Side-chain swaps in a minibinder against a Bacillaceae group-specific protein

The target is a group-specific protein from Bacillaceae.

Target sequence: MKLKHFLAIFITLIGLTYFTSQEASANTLDTIDTSADIIDTSDKFFSKIKIFDANGEQIPYTTEELQQMFTFIPYDSTAKKDLNLITPFASTYNSKAFSFKSYTWLNGGNGFYNPTNITITPAGSKAFTFSIHNKDHGSEVFRLDVPEGLVGGFHYGLGHYARGYDYSFKFENFFSGTVYMTNVAVTY

Starting binder: SSKEKEELKEILEEMFEEVEEMLEELVEEIMKKGGDDGDVSEEDQEILQMLQAMFQEVYLLLQAL

Backbone model:
Amino acid sequence: MKLKHFLAIFITLIGLTYFTSQEASANTLDTIDTSADIIDTSDKFFSKIKIFDANGEQIPYTTEELQQMFTFIPYDSTAKKDLNLITPFASTYNSKAFSFKSYTWLNGGNGFYNPTNITITPAGSKAFTFSIHNKDHGSEVFRLDVPEGLVGGFHYGLGHYARGYDYSFKFENFFSGTVYMTNVAVTY
Amino acid sequence: SSKEKEELKEILEEMFEEVEEMLEELVEEIMKKGGDDGDVSEEDQEILQMLQAMFQEVYLLLQAL
């Protein structure tokens, strides 16, 4: 890691924050509202993702339906311990950081028995496709397209998938470049 | 002003790209250090969290413009 680049970006952010505060005094501070922008970021996530059925046809979920299926997780310095979803009887898989140019299977393609949750934390804003496969039936049961330009992670509940089966999770990149993931966690 | 907002937007877009590159480079370094069974150092985790917070902050500022 180039520490000099990190310091330069950090100092620039401090300077912009300071400059914006002084200029906002002169130009009306109400034009920038970080609380409203955090809420707006979640709405942009739900408005831009696309979900497909087993036949490859898009399911036109409403924003409200998507909000019941997913929880958007913005990057937040205080969020590191707020996701205490670990129960004494559940197993938790946490990936290491990984990347892919074309595709990868989570955990080498090993199945997860009766999975209940997955949380996906990308490193950047690159597009990717996520899919869930019933390993016992050899079928894809869920496909999600995440477009470029979205920042943050998300949680997806898996409890509605049939019990008694192993499921595997695939990530695909249909564009140039490399997609990076900081962590993918599965509760099962 | 409209001109000042456009200039700030261009600066923030450059910062967005730089922080994303730094994040991806850090993840690449973590992958090289960790291998299949290696541990991620507490220092690398702290830097990752800081870069993610910076990335989120730049993103939020861009959305406000």
């Amino acid at each position: 890691m180039k520490l000099k680049h990190f310091l330069a970006i950090f100092i620039t952010l401090i300077g912009l924050t300071y400059f914006t505060s002084q200029e906002a005094s002169a130009n009306t501070l109400d034009t920038i509202d970080t609380s409203a922008d955090i809420i707006d970021t979640s709405d942009k996530f739900f408005s831009k993702i696309k979900i497909f059925d087993a036949n490859g046809e898009q399911i036109p979920y409403t924003t409200e339906e998507l909000q019941q299926m997913f929880t958007f997780i913005p990057y937040d310095s205080t969020a590191k311990k707020d996701l205490n979803l670990i129960t004494p009887f559940a197993s938790t898989y946490n990936s290491k950081a990984f990347s892919f140019k074309s595709y990868t299977w989570l955990n080498g393609g090993n199945g997860f028995y009766n999975p209940t949750n997955i949380t996906i934390t990308p490193a950047g804003s690159k597009a990717f496709t996520f899919s869930i496969h019933n390993k016992d039936h050899g079928s894809e049961v869920f496909r999600l397209d995440v477009p470029e330009g979205l920042v943050g992670g998300f949680h997806y509940g898996l409890g509605h998938y049939a019990r008694g089966y192993d499921y595997s999770f695939k990530f695909e990149n249909f564009f140039s470049g490399t997609v990076y993931m900081t962590n993918v966690a599965v509760t099962y | 002003s409209s001109k000042e907002k456009e200039e700030l937007k261009e600066i923030l877009e450059e910062m967005f790209e730089e922080v994303e590159e730094m994040l991806e480079e850090l993840v690449e370094e973590i992958m090289k250090k960790g291998g299949d069974d290696g541990d991620v150092s507490e220092e690398d985790q702290e830097i990752l969290q800081m870069l993610q917070a910076m990335f989120q902050e730049v993103y939020l500022l861009l959305q406000a413009l």

Every structure and binding outcome here is a prediction, with no experimental measurement behind it.

1. The first swap is Glu20Ser, in binder helix 1. Glu20 lies against target Gly124 and Ser125, hydrogen-bonding to the serine's backbone and side chain. Upon this swap, the complex is predicted to form far less readily. Ser20 only grazes those residues, probably because it is too short to make the same bonds. The starting design remains the incumbent, the best so far.

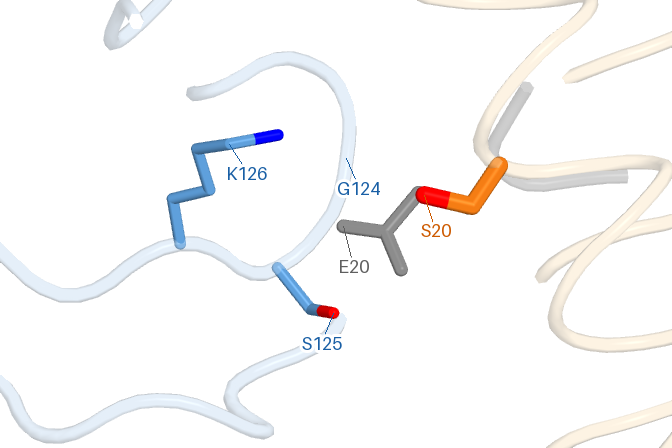
Glu20Ser beside target Gly124, Ser125 and Lys126, with the old side chain gray, the new one orange and target residues blue. Dashes in these pictures mark polar contacts in a single prediction; the text counts only contacts that most of the models share.

2. Met31Ser/Gln52Ile/Tyr59Asn/Ala64Glu alters both helices. Met31 covers target Ala97, Phe98 and Ser99, Gln52 meets target Tyr75, Tyr59 touches target Thr41 and Val151, and Ala64 rests on target Ile32. In this model, the swaps appear to leave the binder much worse at binding, and they are dropped. No reliable bound arrangement emerges. Lost hydrophobic packing is a plausible cause, though no single swap can be blamed.

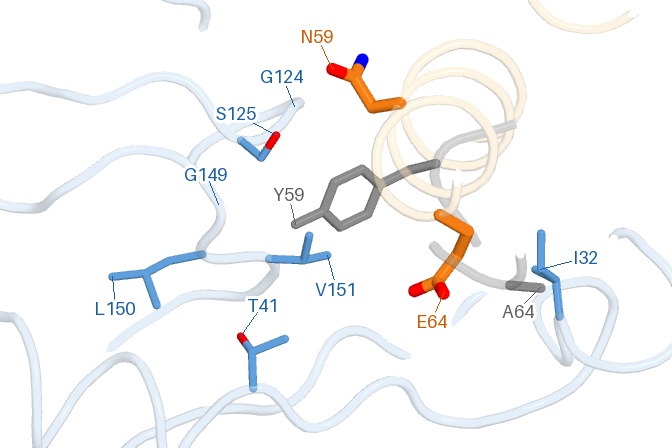
Tyr59Asn and Ala64Glu, with target residues including Ile32, Thr41 and Val151.

3. In Leu23Met/Glu24Phe/Met50Val/Leu61Pro, the old leucines graze target Ala123 and Ile32, respectively. Glu24 forms a salt bridge with target Lys126 and touches Tyr180, while Met50 meets target Phe6. Predicted binding by this variant trails far behind the incumbent's. Its placement is uncertain. Proline may disrupt helix 2, but its effect is not isolated.

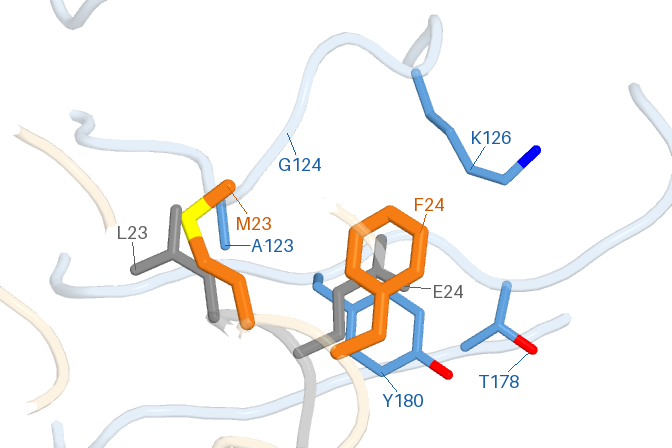
Glu24Phe and Leu23Met near target Ala123, Lys126 and Tyr180.

4. Gln52Ser changes only the helix 2 residue lying against target Tyr75. Upon this swap, the complex is expected to form much less readily, so Gln52 stays. No dependable structure shows why, although serine may be too small to maintain the packing.

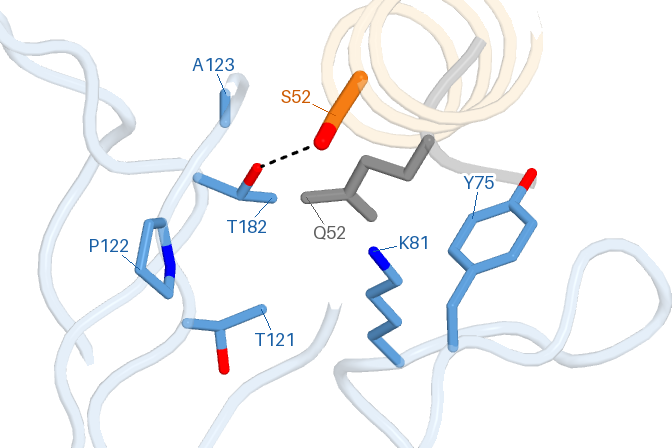
Gln52Ser with target Tyr75, Ala123 and Thr182.

5. Next comes Glu4Gln/Glu25Asp/Ile30Pro/Gln52Pro. Glu4 sits near the like-charged target Glu23, Glu25 has no steady partner, Ile30 brushes target Ala97, and Gln52 meets target Tyr75. In this model, the set appears to weaken binding greatly, and it is discarded. The binder finds no clear position. A proline in each helix, interrupting backbone hydrogen bonds, could outweigh any relief of charge repulsion.

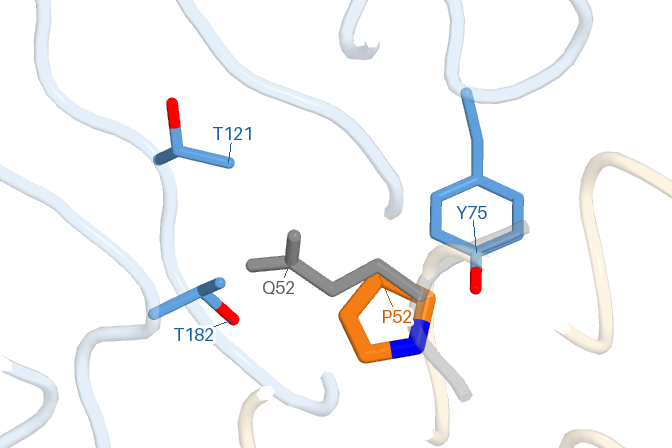
Gln52Pro with target Tyr75, Thr121 and Thr182.

6. Gln63Asn shortens an amide side chain, late in helix 2, that touches and hydrogen-bonds to target Lys44. Predicted binding surpasses that of the incumbent, and the swap is carried forward. Asn63 keeps both interactions, and binder Glu57 now touches target Leu13. The shorter side chain may make the same bond with less loss of freedom.

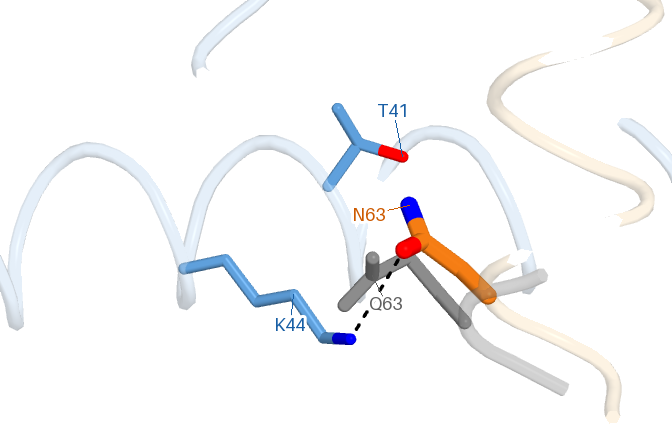
Gln63Asn beside target Thr41 and Lys44.

7. Gln52Met replaces the amide against target Tyr75 with a flexible, nonpolar side chain. Upon this swap, the modelled complex forms far less readily, and the incumbent stands. The binder shifts, bringing Met52 to target Ala97, Ala123, Tyr180 and Met181. Binder Phe16 leaves target Ser125 and Val151, and binder Glu20 leaves target Gly124. The new contacts apparently fail to repay these losses.

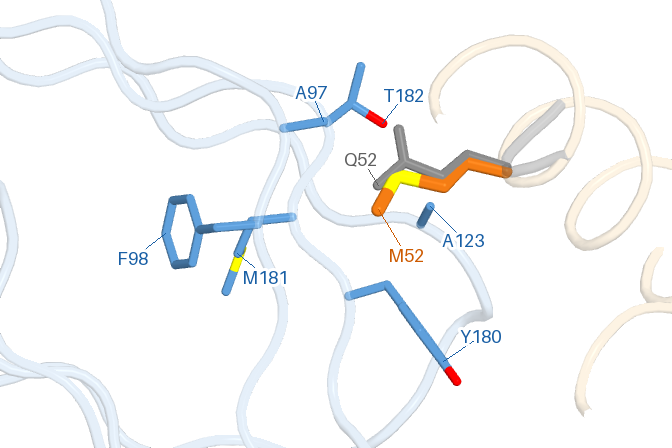
Gln52Met near target Ala97, Ala123, Tyr180 and Met181, with the old binder overlaid on the new pose.

8. Leu8Ile alters a helix 1 residue touching target Leu16, Phe19 and Thr20. In this model, it appears to leave binding no better or worse, so Leu8 stays. Ile8 retains the first two contacts, suggesting that either hydrophobic shape suffices.

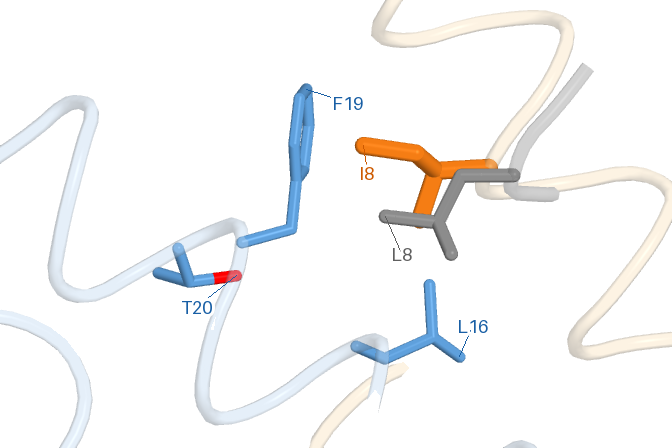
Leu8Ile beside target Leu16, Phe19 and Thr20.

9. This step tries Glu4Asp/Glu24Ala/Val27Leu/Asn63Gln. Glu4 now lacks a steady partner, Glu24 pairs with target Lys126 and shares target Tyr180 with binder Val27, and Asn63 bonds to target Lys44. Computed binding resembles that of the incumbent, which is retained. Ala24 and Leu27 still touch Tyr180, Gln63 bonds to target Thr41, and Asp4 approaches target Glu23. The lost salt bridge may be dispensable, or offset by a new hydrogen bond from binder Gln52 to target Thr182.

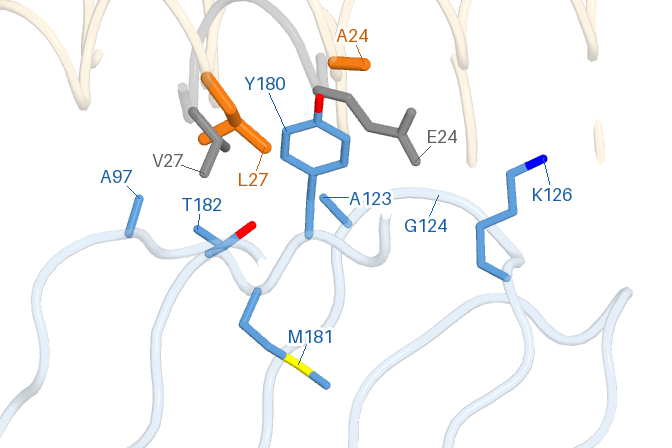
Val27Leu and Glu24Ala near target Ala123, Lys126 and Tyr180.

10. Gln52Leu puts a branched hydrocarbon in place of the amide touching target Tyr75. Upon this swap, the complex is predicted to form much less readily, and Gln52 is kept. The binder cannot be placed reliably. Hydrophobicity alone seems insufficient here, and fit may matter more.

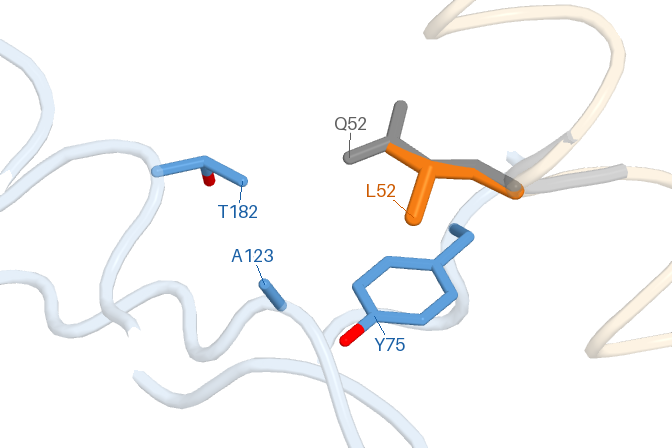
Gln52Leu overlaid on the earlier design's pose, with target Tyr75, Ala123 and Thr182.

11. In Leu26Ile/Leu60Ala/Leu61Arg/Asn63Val, the outgoing Leu26 and Leu61 skim target Met1 and Leu13, respectively. Leu60 rests on target Asp37, and Asn63 bonds to target Lys44. In this model, the swaps appear to leave a far poorer binder, and none is kept. No trustworthy arrangement results. Valine's side chain cannot hydrogen-bond, which is one of several possible causes.

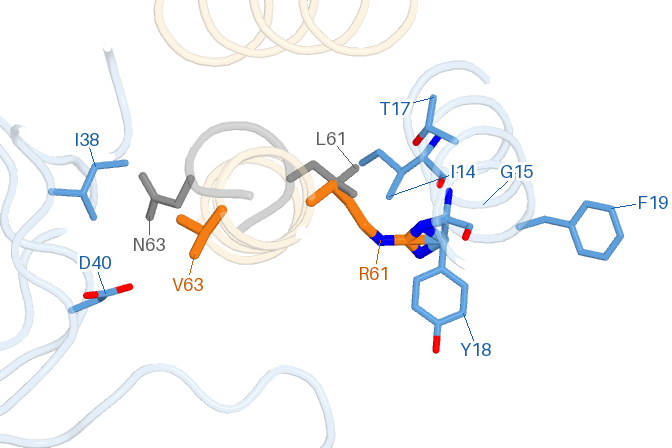
Leu61Arg and Asn63Val, with target residues including Thr17, Tyr18, Ile38 and Asp40.

12. Glu24Asn/Met31Ile changes two helix 1 residues, the first contacting target Lys126 and Tyr180, the second target Ala97, Phe98 and Ser99. Predicted binding resembles the incumbent's, and neither swap is adopted. Asn24 loses the salt bridge but keeps Tyr180, while Ile31 covers the same stretch as methionine. Packing may matter more than charge at binder position 24.

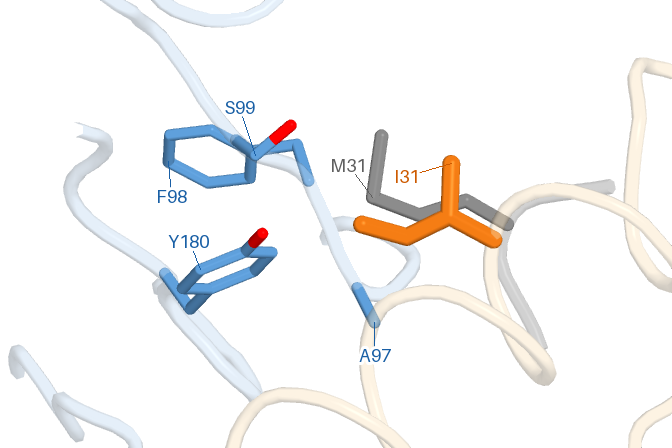
Met31Ile with target Ala97, Phe98, Ser99 and Tyr180.

13. Met31Ile/Glu57Arg pairs the same swap over target Ala97 to Ser99 with a charge reversal in helix 2, where Glu57 touches target Leu13. Upon these swaps, the complex is predicted to form more readily, and both enter the incumbent. Ile31 additionally reaches target Tyr180, binder Glu18 gains contact with target Ile9, and Arg57 only brushes target Leu13 and Thr17. Arginine may suit the acidic target surface around Asp33 and Asp37, but these contacts do not establish that, and neither swap is tested alone.

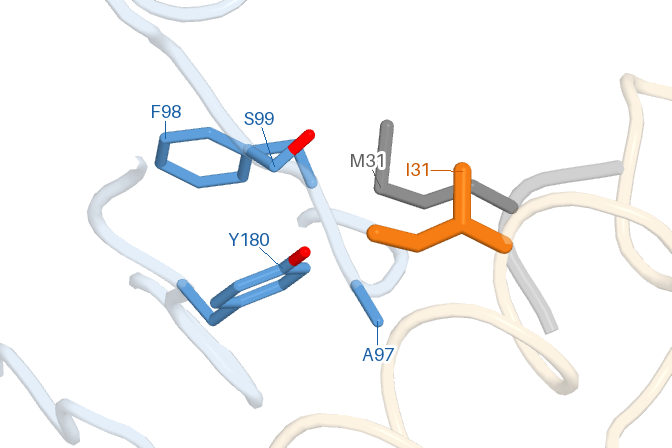
Met31Ile beside target Ala97, Phe98, Ser99 and Tyr180.

14. Glu24Phe/Gln52Met/Phe55Leu/Leu60Asn follows. Glu24 contacts target Lys126 and Tyr180, Gln52 target Tyr75, Phe55 target Gly124 and Val151, and Leu60 target Asp37. In this model, the combination appears to improve binding, and it becomes the incumbent. Phe24 lies against Tyr180 without the salt bridge, Leu55 keeps its predecessor's partners, and Asn60 skims target Ala36 and Thr41. Met52 spans target Tyr75, Ala123 and Thr182, while binder Tyr59 gains target Leu150 and a hydrogen bond to the Gly149 backbone. Since Gln52Met alone fares badly in step 7, its effect seems to depend on its surroundings. Perhaps the smaller Leu55, one helical turn away, makes room for it.

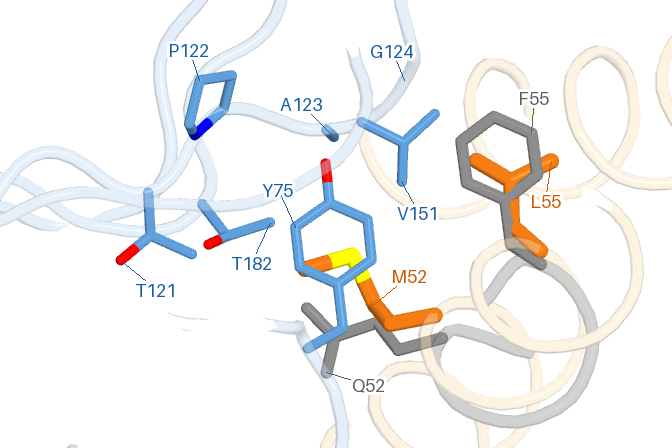
Phe55Leu and Gln52Met with target Tyr75, Ala123, Gly124, Val151 and Thr182.

15. Glu18Gln/Leu23Phe/Glu28Arg/Arg57Glu changes both charge and bulk. In the incumbent, Glu18 has no steady partner, Leu23 meets target Ala123, Glu28 touches and hydrogen-bonds to target Tyr180, and Arg57 now forms a salt bridge with target Asp33. Predicted binding trails far behind, so the set is dropped. No clear bound structure emerges. Repulsion between Glu57 and Asp33, crowding by Phe23 or loss of the Glu28 bond could each contribute.

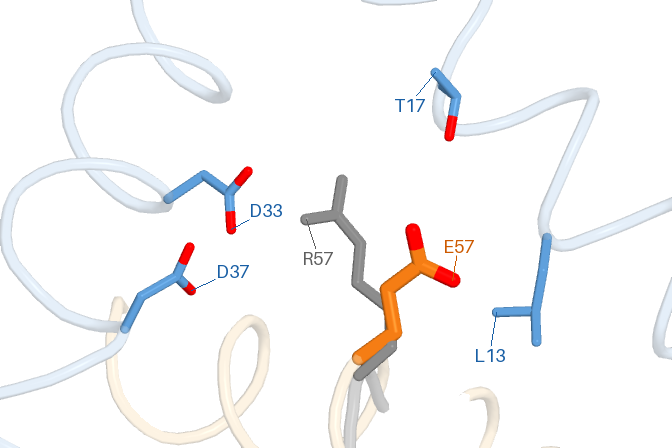
Arg57Glu overlaid on the earlier design's pose, with target Leu13, Thr17, Asp33 and Asp37.

16. In Ile31Phe/Gln56Leu, the outgoing Ile31 covers target Ala97 to Ser99, while Gln56 touches target Pro74 and Tyr75 and hydrogen-bonds to the latter's backbone. Upon these swaps, the complex is predicted to form far less readily, and the incumbent stands. Leu56 keeps the packing and adds target Asp76, but cannot make the bond. Phe31 loses Ala97, and binder Glu28 trades target Tyr180 for Ser99. The missing bond, the bulkier ring or both may be responsible.

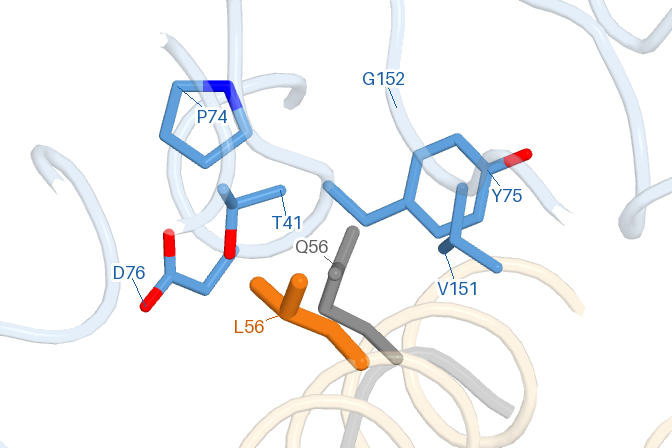
Gln56Leu near target Pro74, Tyr75 and Asp76.

The best design overall comes from step 14 and carries Glu24Phe/Met31Ile/Gln52Met/Phe55Leu/Glu57Arg/Leu60Asn/Gln63Asn. It is predicted to bind far better than the starting design, with a confidently modelled interface.

Final binder: SSKEKEELKEILEEMFEEVEEMLFELVEEIIKKGGDDGDVSEEDQEILQMLMAMLQRVYNLLNAL

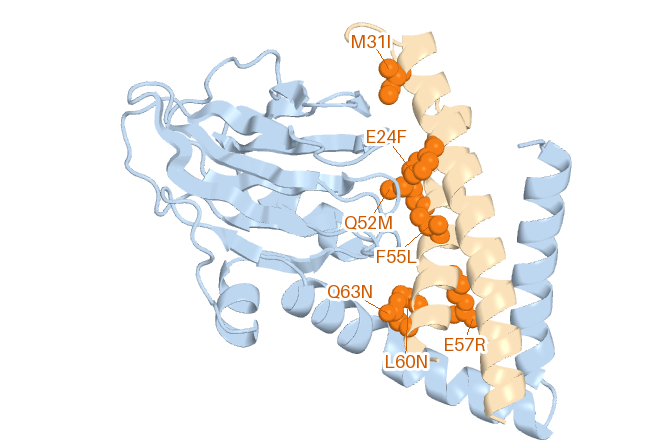
The final complex, with the target pale blue, the binder pale orange and side chains that differ from the start as orange spheres.

On binder helix 1, the predictions favor a glutamate at position 20, long enough to hydrogen-bond to target Ser125. Phe24, Val27 and the hydrogen-bonding Glu28 gather around target Tyr180, and a salt bridge to target Lys126 appears optional. Hydrophobic side chains supply the rest: Met15 on target Leu13 and Leu16, Phe16 on target Val151, and a medium-sized residue at 31 over target Ala97 to Ser99.

On helix 2, they favor polar groups with specific partners: Gln56 for the target Tyr75 backbone, Arg57 for target Asp33, Tyr59 for the target Gly149 backbone and Asn63 for target Lys44. Position 52 suits glutamine, or methionine when accompanied by Phe24, Leu55 and Asn60. The predictions argue against shortening Glu20 to serine or swapping Gln52 alone. Less certainly, because these changes come only in combinations, they also disfavor prolines within the helices, an aromatic ring at 31, and nonpolar replacements for the amides at 56 and 63.